# Substitutions in a helical minibinder against a carboxymuconolactone decarboxylase-like protein

The target was a carboxymuconolactone decarboxylase-like domain-containing protein from Bacillota, possibly a single domain of it.

Target sequence: MEDVESILDYYKNELKWNPPFAEILSKYSPNGLKGYLVMRESIQKGHLPKKTSELIFTILDSLDDEASGARAHAVAAVEAGLTMEELVEAFVIVTIVKGVNVLCKTGVQAIEAAEKKYKEMGLTDENKLS

Starting minibinder, 84 residues: SWNLTPKEKEEAARLLRLIAKHMERTRDLAKKGIEAGDPKALGLVSKAEKALVKIAKDNASESPVTVLRQQLAKAYNIADDYAN

Computed backbone of the complex, before any changes:
Amino acid sequence: MEDVESILDYYKNELKWNPPFAEILSKYSPNGLKGYLVMRESIQKGHLPKKTSELIFTILDSLDDEASGARAHAVAAVEAGLTMEELVEAFVIVTIVKGVNVLCKTGVQAIEAAEKKYKEMGLTDENKLS
Amino acid sequence: SWNLTPKEKEEAARLLRLIAKHMERTRDLAKKGIEAGDPKALGLVSKAEKALVKIAKDNASESPVTVLRQQLAKAYNIADDYAN
Repeated sequence: MEDVESILDYYKNELKWNPPFAEILSKYSPNGLKGYLVMRESIQKGHLPKKTSELIFTILDSLDDEASGARAHAVAAVEAGLTMEELVEAFVIVTIVKGVNVLCKTGVQAIEAAEKKYKEMGLTDENKLS
Repeated sequence: SWNLTPKEKEEAARLLRLIAKHMERTRDLAKKGIEAGDPKALGLVSKAEKALVKIAKDNASESPVTVLRQQLAKAYNIADDYAN
């Protein structure tokens, strides 16, 4: 297993991931950080398509009212090939089981971030025939 | 063997047109960057083309429409990252 500082530098610089808890772990529980990063790697190279795992992260952050993570994961899901119809349908499933408040609070923010990225890439109805 | 429905064929054609649009933007950005003396512009188009080929090779088991959406996102992001 590579040393913790090298692994964290890779995530920070190449993957743009440097939350404060990771820096704390690198100093005081480096084996804990290594274990966490192995768990993350198992998903990145796992059986789920990336669009699916990012969708699951979007929903989990939305359930926790974590808007920043929900927006970031929704954008990543679209970048990995998820459609807006699929994203919104996932929130309909959440609404059936957990009620509409998840969609009303954090869900709309995630959907709006994904829709902005979708439009920036040119995926709008008005561009279907151009 | 990929037996695309008429709707999937239409979507693939749309995605290819959008990919072409973003690759054209990358070519325009590279031209302007070279004229401005930006060394990062010299390999910009080649970087984008290689990235699209790599996505297709790495994701050959995915549906053609999913791969095209990934390629579209990559083409957009390379141009946007250089411009910003």

The site comprised target K51, the stretch from E79 to G81, and a helix carrying K117, Y118, E120 and M121 that ran into a tail beginning at G122 and L123.

From binder helix 1, R14, R17 and L18 lay against that tail, and H22 hydrogen-bonded to the backbone of target M121. From helix 3, binder L72 rested on target M121 and L123, and binder A73 on target E79. Hydrogen bonds ran from binder to target: T66 to K51, R69 to Y118, Q70 to the A80 backbone, Y76 to E120, and N77 to E79 and K117.

All structures and binding changes were computed, and none was checked by experiment. Each candidate was made from, and compared with, the template, meaning the best design so far.

## 1. L72A

L72A was predicted to bind far more weakly. Alanine removed most of the helix 3 side chain that had met target M121 and L123, and the binder could no longer be placed reliably. This template may have depended on that hydrophobic contact.

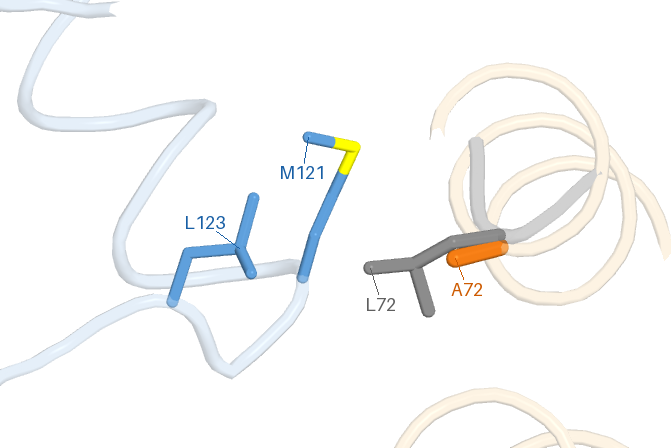
L72A laid onto the template's pose near target M121 and L123, with the old side chain gray, the new one orange and target residues blue. In every panel, a dashed line is a polar contact in that particular model; the discussion ignores those that don't recur across predictions.

## 2. S63D

The calculation disfavored S63D. This binder loop serine had no steady contact with the target, and the aspartate candidate's position was uncertain, so contacts did not explain the loss.

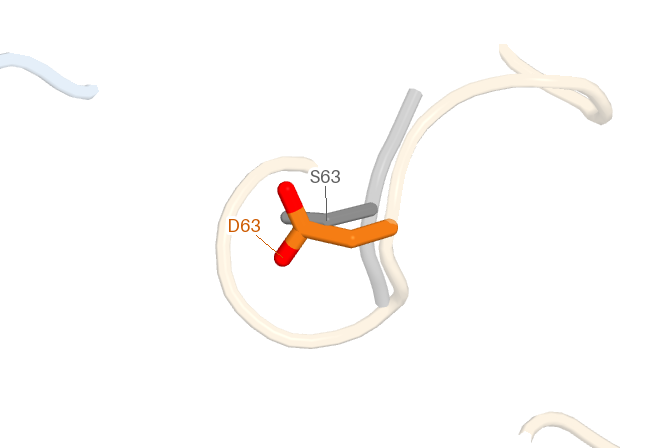
S63D on the template's pose, with no target residue close enough to draw.

## 3. H22V

With H22V, predicted affinity was much lower. Valine cannot make the hydrogen bond that histidine had offered the backbone of target M121, and no dependable complex emerged. Helix 1 had plausibly lost an anchor.

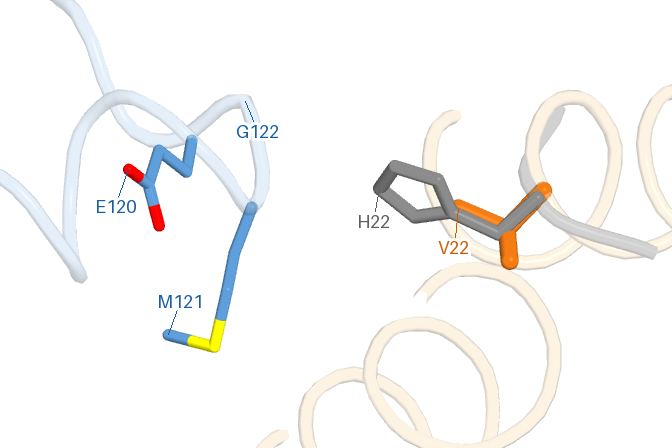
H22V on the template's pose, beside target E120, M121 and G122.

## 4. R17W

R17W was strongly disfavored by the calculation. The helix 1 arginine had leaned on S130, the target's last residue, whereas the tryptophan candidate found no clear placement. A rigid aromatic ring may have suited that polar chain end poorly.

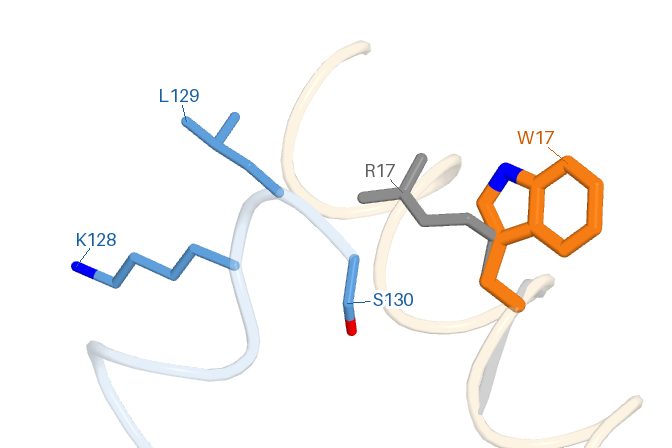
R17W on the template's pose, near target K128, L129 and S130.

## 5. L72Y and A73L

Together, L72Y and A73L were predicted to bind much more weakly. Both added bulk to helix 3, where leucine had met target M121 and L123 and alanine had met target E79. Crowding was possible, but the modelled complex was unreliable and neither substitution could be blamed alone.

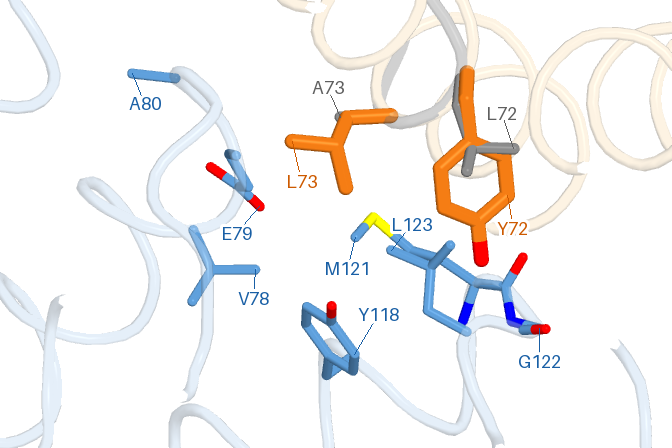
L72Y and A73L on the template's pose, with target residues including E79, M121 and L123.

## 6. R17M

Predicted affinity fell sharply with R17M. Although methionine is long and flexible, it left the binding arrangement unresolved, as tryptophan had. Both results suggested that arginine's charge or polarity mattered near target S130.

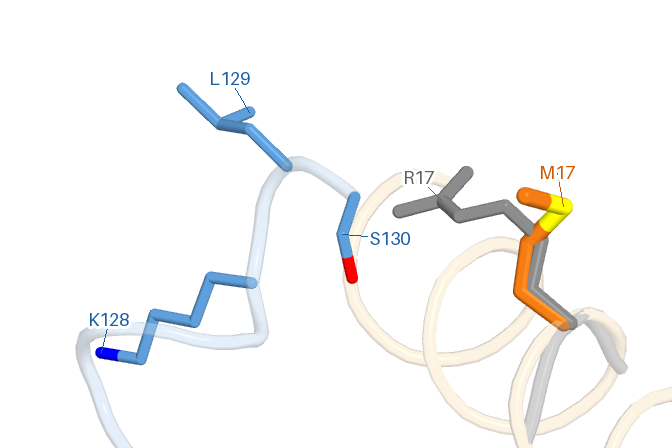
R17M on the template's pose, near target K128, L129 and S130.

## 7. L72F

The L72F candidate was predicted to bind far more weakly. Phenylalanine kept the hydrophobic character that leucine had presented to target M121 and L123, yet gave no trustworthy complex. Hydrophobicity alone was apparently insufficient, and the ring may have fitted poorly.

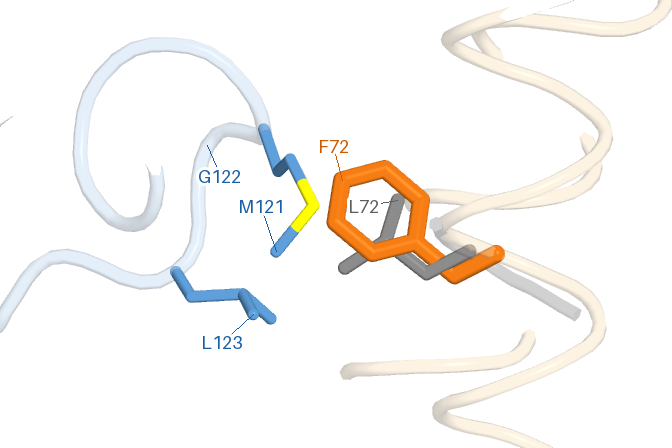
L72F with target M121, G122 and L123.

## 8. E10K and L72A

The calculation heavily disfavored E10K combined with L72A. Binder E10, on helix 1, had only grazed target L129. Reversing its charge did not rescue the shortening at position 72, and the binder's placement remained doubtful.

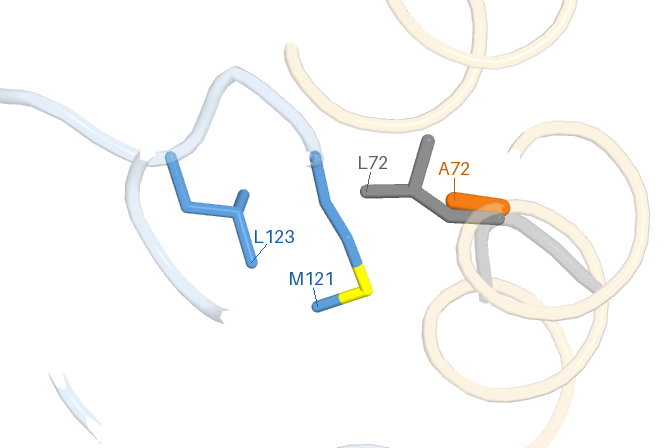
L72A from this pair on the template's pose, beside target M121 and L123.

## 9. T26V and S63D

The candidate carrying T26V and S63D was predicted to bind more tightly and became the template. Position 26, on helix 1, had no steady target contact before or after. Binder D63 now brushed the oppositely charged target K51.

Because S63D alone had been disfavored, the gain probably required T26V, either by itself or in combination. Valine might have improved packing within the binder, but it was never tried separately.

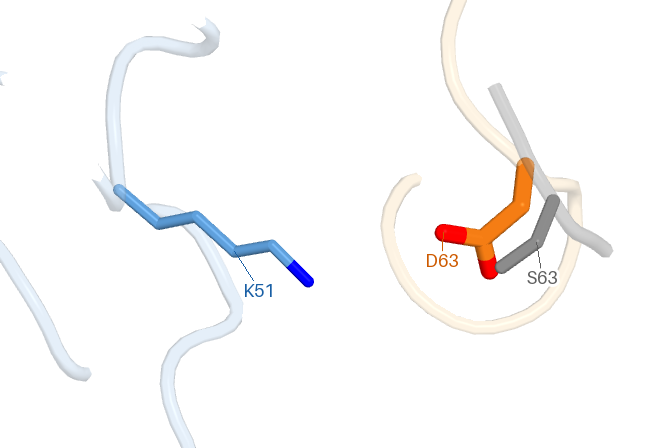
S63D from this pair, beside target K51.

## 10. R69Y

Predicted affinity was far lower for R69Y. The helix 3 arginine had lain against target G81 and hydrogen-bonded to target Y118. Tyrosine yielded no credible arrangement, perhaps because a stiff, neutral ring could not reproduce arginine's reach and charged tip.

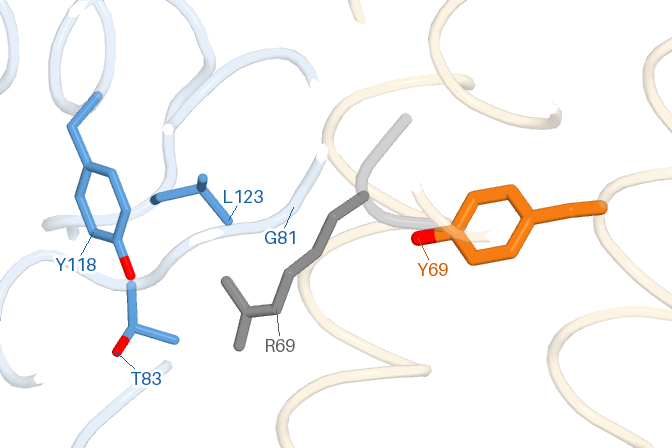
R69Y on the template's pose, among target G81, T83, Y118 and L123.

## 11. L16E

L16E was favored by the calculation and joined T26V and S63D in the template. Neither residue at this helix 1 position made steady contact with the target, so the interface offered no explanation. Glutamate may have better suited the binder's own surface, which had several basic residues nearby.

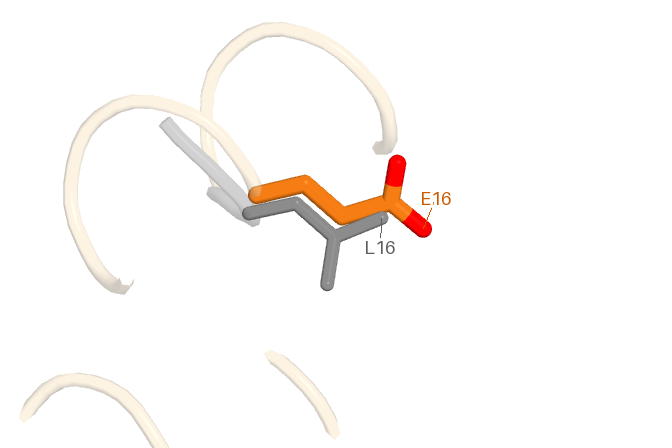
L16E, with no target residue close enough to draw.

## 12. L18D

L18D was predicted to bind much more weakly. The helix 1 leucine had nestled against target G122 and L123, while aspartate only skimmed G122. Binder R69 also came near the like-charged target K128. Lost hydrophobic contact and added repulsion probably both contributed.

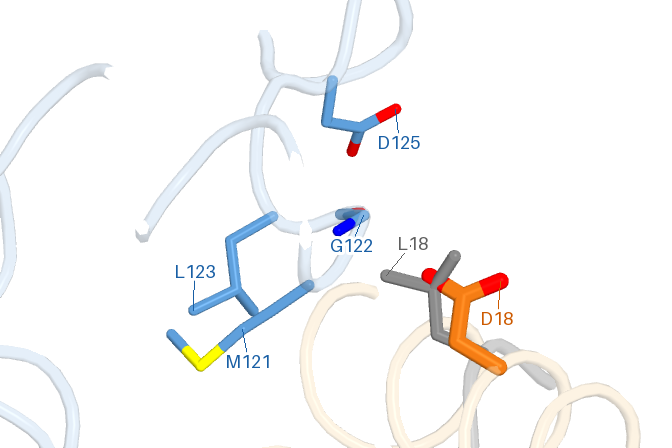
L18D with target M121, G122, L123 and D125.

## 13. L72A

On the current template, L72A raised predicted affinity and was carried forward. Leucine's contact with target M121 and L123 shrank to a light touch on L123. Meanwhile, binder R14 gained a hydrogen bond to the backbone of target T124 and contact with D125. There were apparent costs too: binder Y76 lost its hydrogen bond to target E120, and binder E11 approached the like-charged target D125.

The same substitution had been strongly disfavored in the starting design. One reading is that the intervening substitutions made the binder less dependent on leucine, so that alanine could let the target's tail settle against R14. A result on one template need not hold on another.

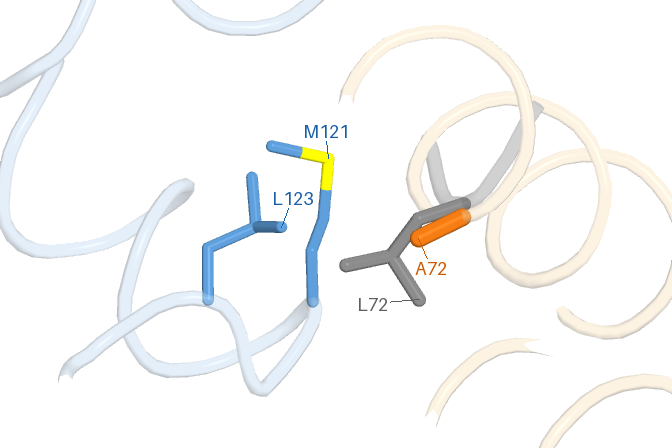
L72A with target M121 and L123.

## 14. V45L

V45L left predicted affinity essentially unchanged and was not kept. Neither side chain at this helix 2 position engaged the target steadily. Binder E62 gained contact with target P49, without evident benefit.

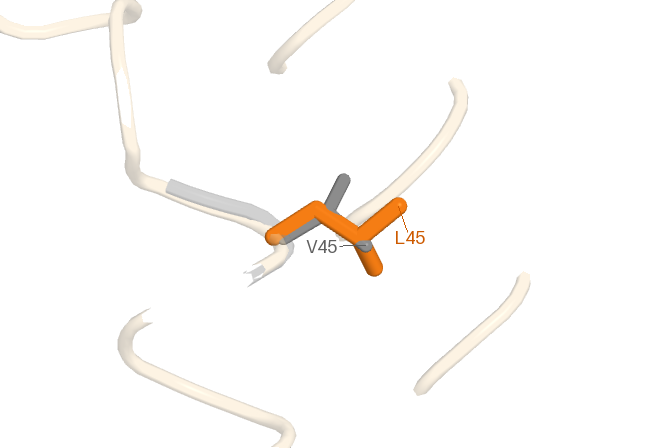
V45L, with no target residue close enough to draw.

## 15. Y76F

The Y76F candidate was predicted to bind about as tightly as the template, which was retained. Both rings lay against target E120 and M121 from helix 3. Tyrosine had already lost its hydrogen bond to E120, which may explain why its hydroxyl was dispensable.

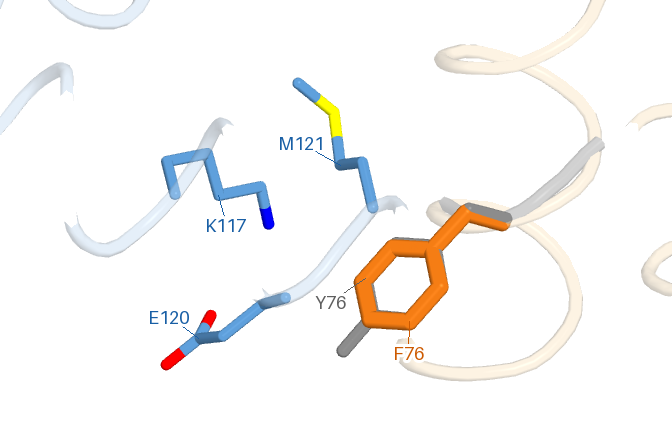
Y76F with target K117, E120 and M121.

## 16. R14V

R14V lowered predicted affinity. From helix 1, arginine had hydrogen-bonded to the backbone of target L123 and T124 and rested against D125, whereas valine met target L129 instead. Binder R69 also lost contact with target L123.

These losses apparently outweighed the separation of binder E11 from target D125 and the new contacts of binder E62 and Y76 with target P49 and K117, respectively.

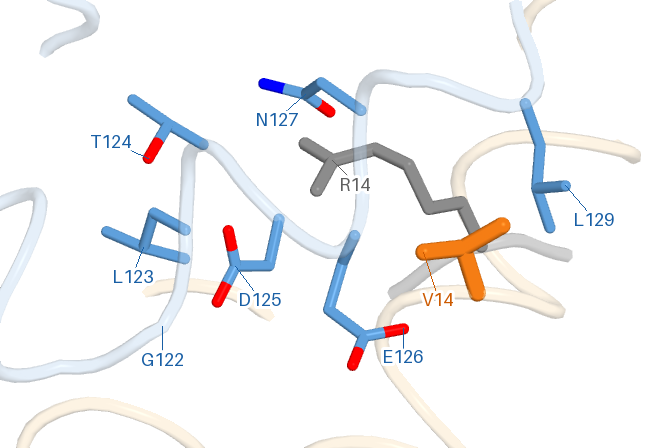
R14V beside the target's tail, including L123, T124, D125 and L129.

## 17. E62F and R69L

Pairing E62F with R69L was strongly disfavored by the calculation. Binder loop residue E62 had lightly contacted target P49, K50 and K51, and binder R69 had stretched across target G81, T83 and L123. With both charged residues made hydrophobic, the complex could not be modelled with confidence. The result echoed R69Y, but neither substitution was isolated.

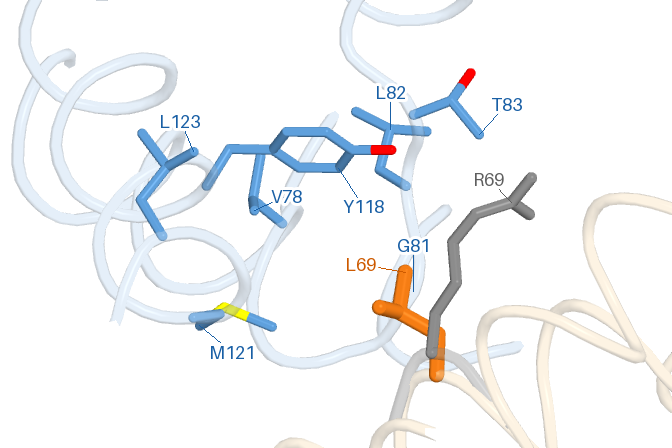
R69L from this pair, with target residues including G81, T83, Y118 and L123.

## The final design

Candidate 13, carrying L16E, T26V, S63D and L72A, was the best overall. It was predicted to bind far more tightly than the start, with a confidently modelled interface.

Final sequence: SWNLTPKEKEEAARLERLIAKHMERVRDLAKKGIEAGDPKALGLVSKAEKALVKIAKDNASEDPVTVLRQQAAKAYNIADDYAN

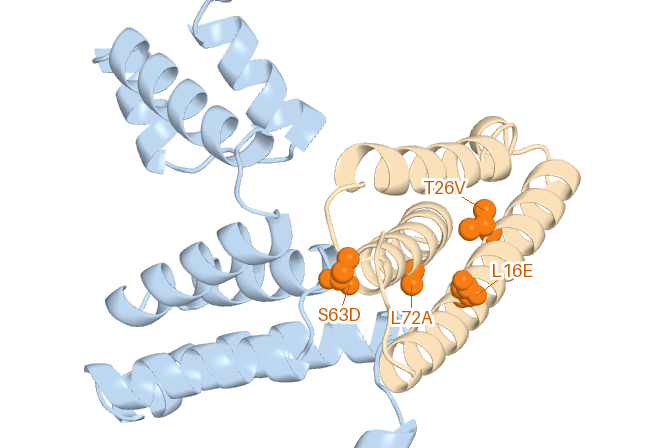
The final complex, with the target pale blue, the binder pale orange and the side chains that differ from the start as orange spheres.

## What this target wants from a binder

On binder helix 1, the predictions favored a long hydrogen-bond donor at R14, a hydrophobic side chain at L18 against target G122 and L123, and H22 bonding to the backbone of target M121. R17 was preferred to hydrophobic replacements in the starting design.

On helix 3, they favored arginine at 69 and accepted either tyrosine or phenylalanine at 76. Binder T66, Q70 and N77 kept their hydrogen bonds to target K51, A80, and E79 with K117, although they were never varied. Position 72 depended on context: leucine was preferred at first, and alanine once E16, V26 and D63 were present. Those supporting residues were favored as a set despite little or no target contact.

The predictions argued against valine at binder positions 14 or 22, aspartate at 18, tyrosine at 69 and, at least in the starting design, aromatic bulk at 72.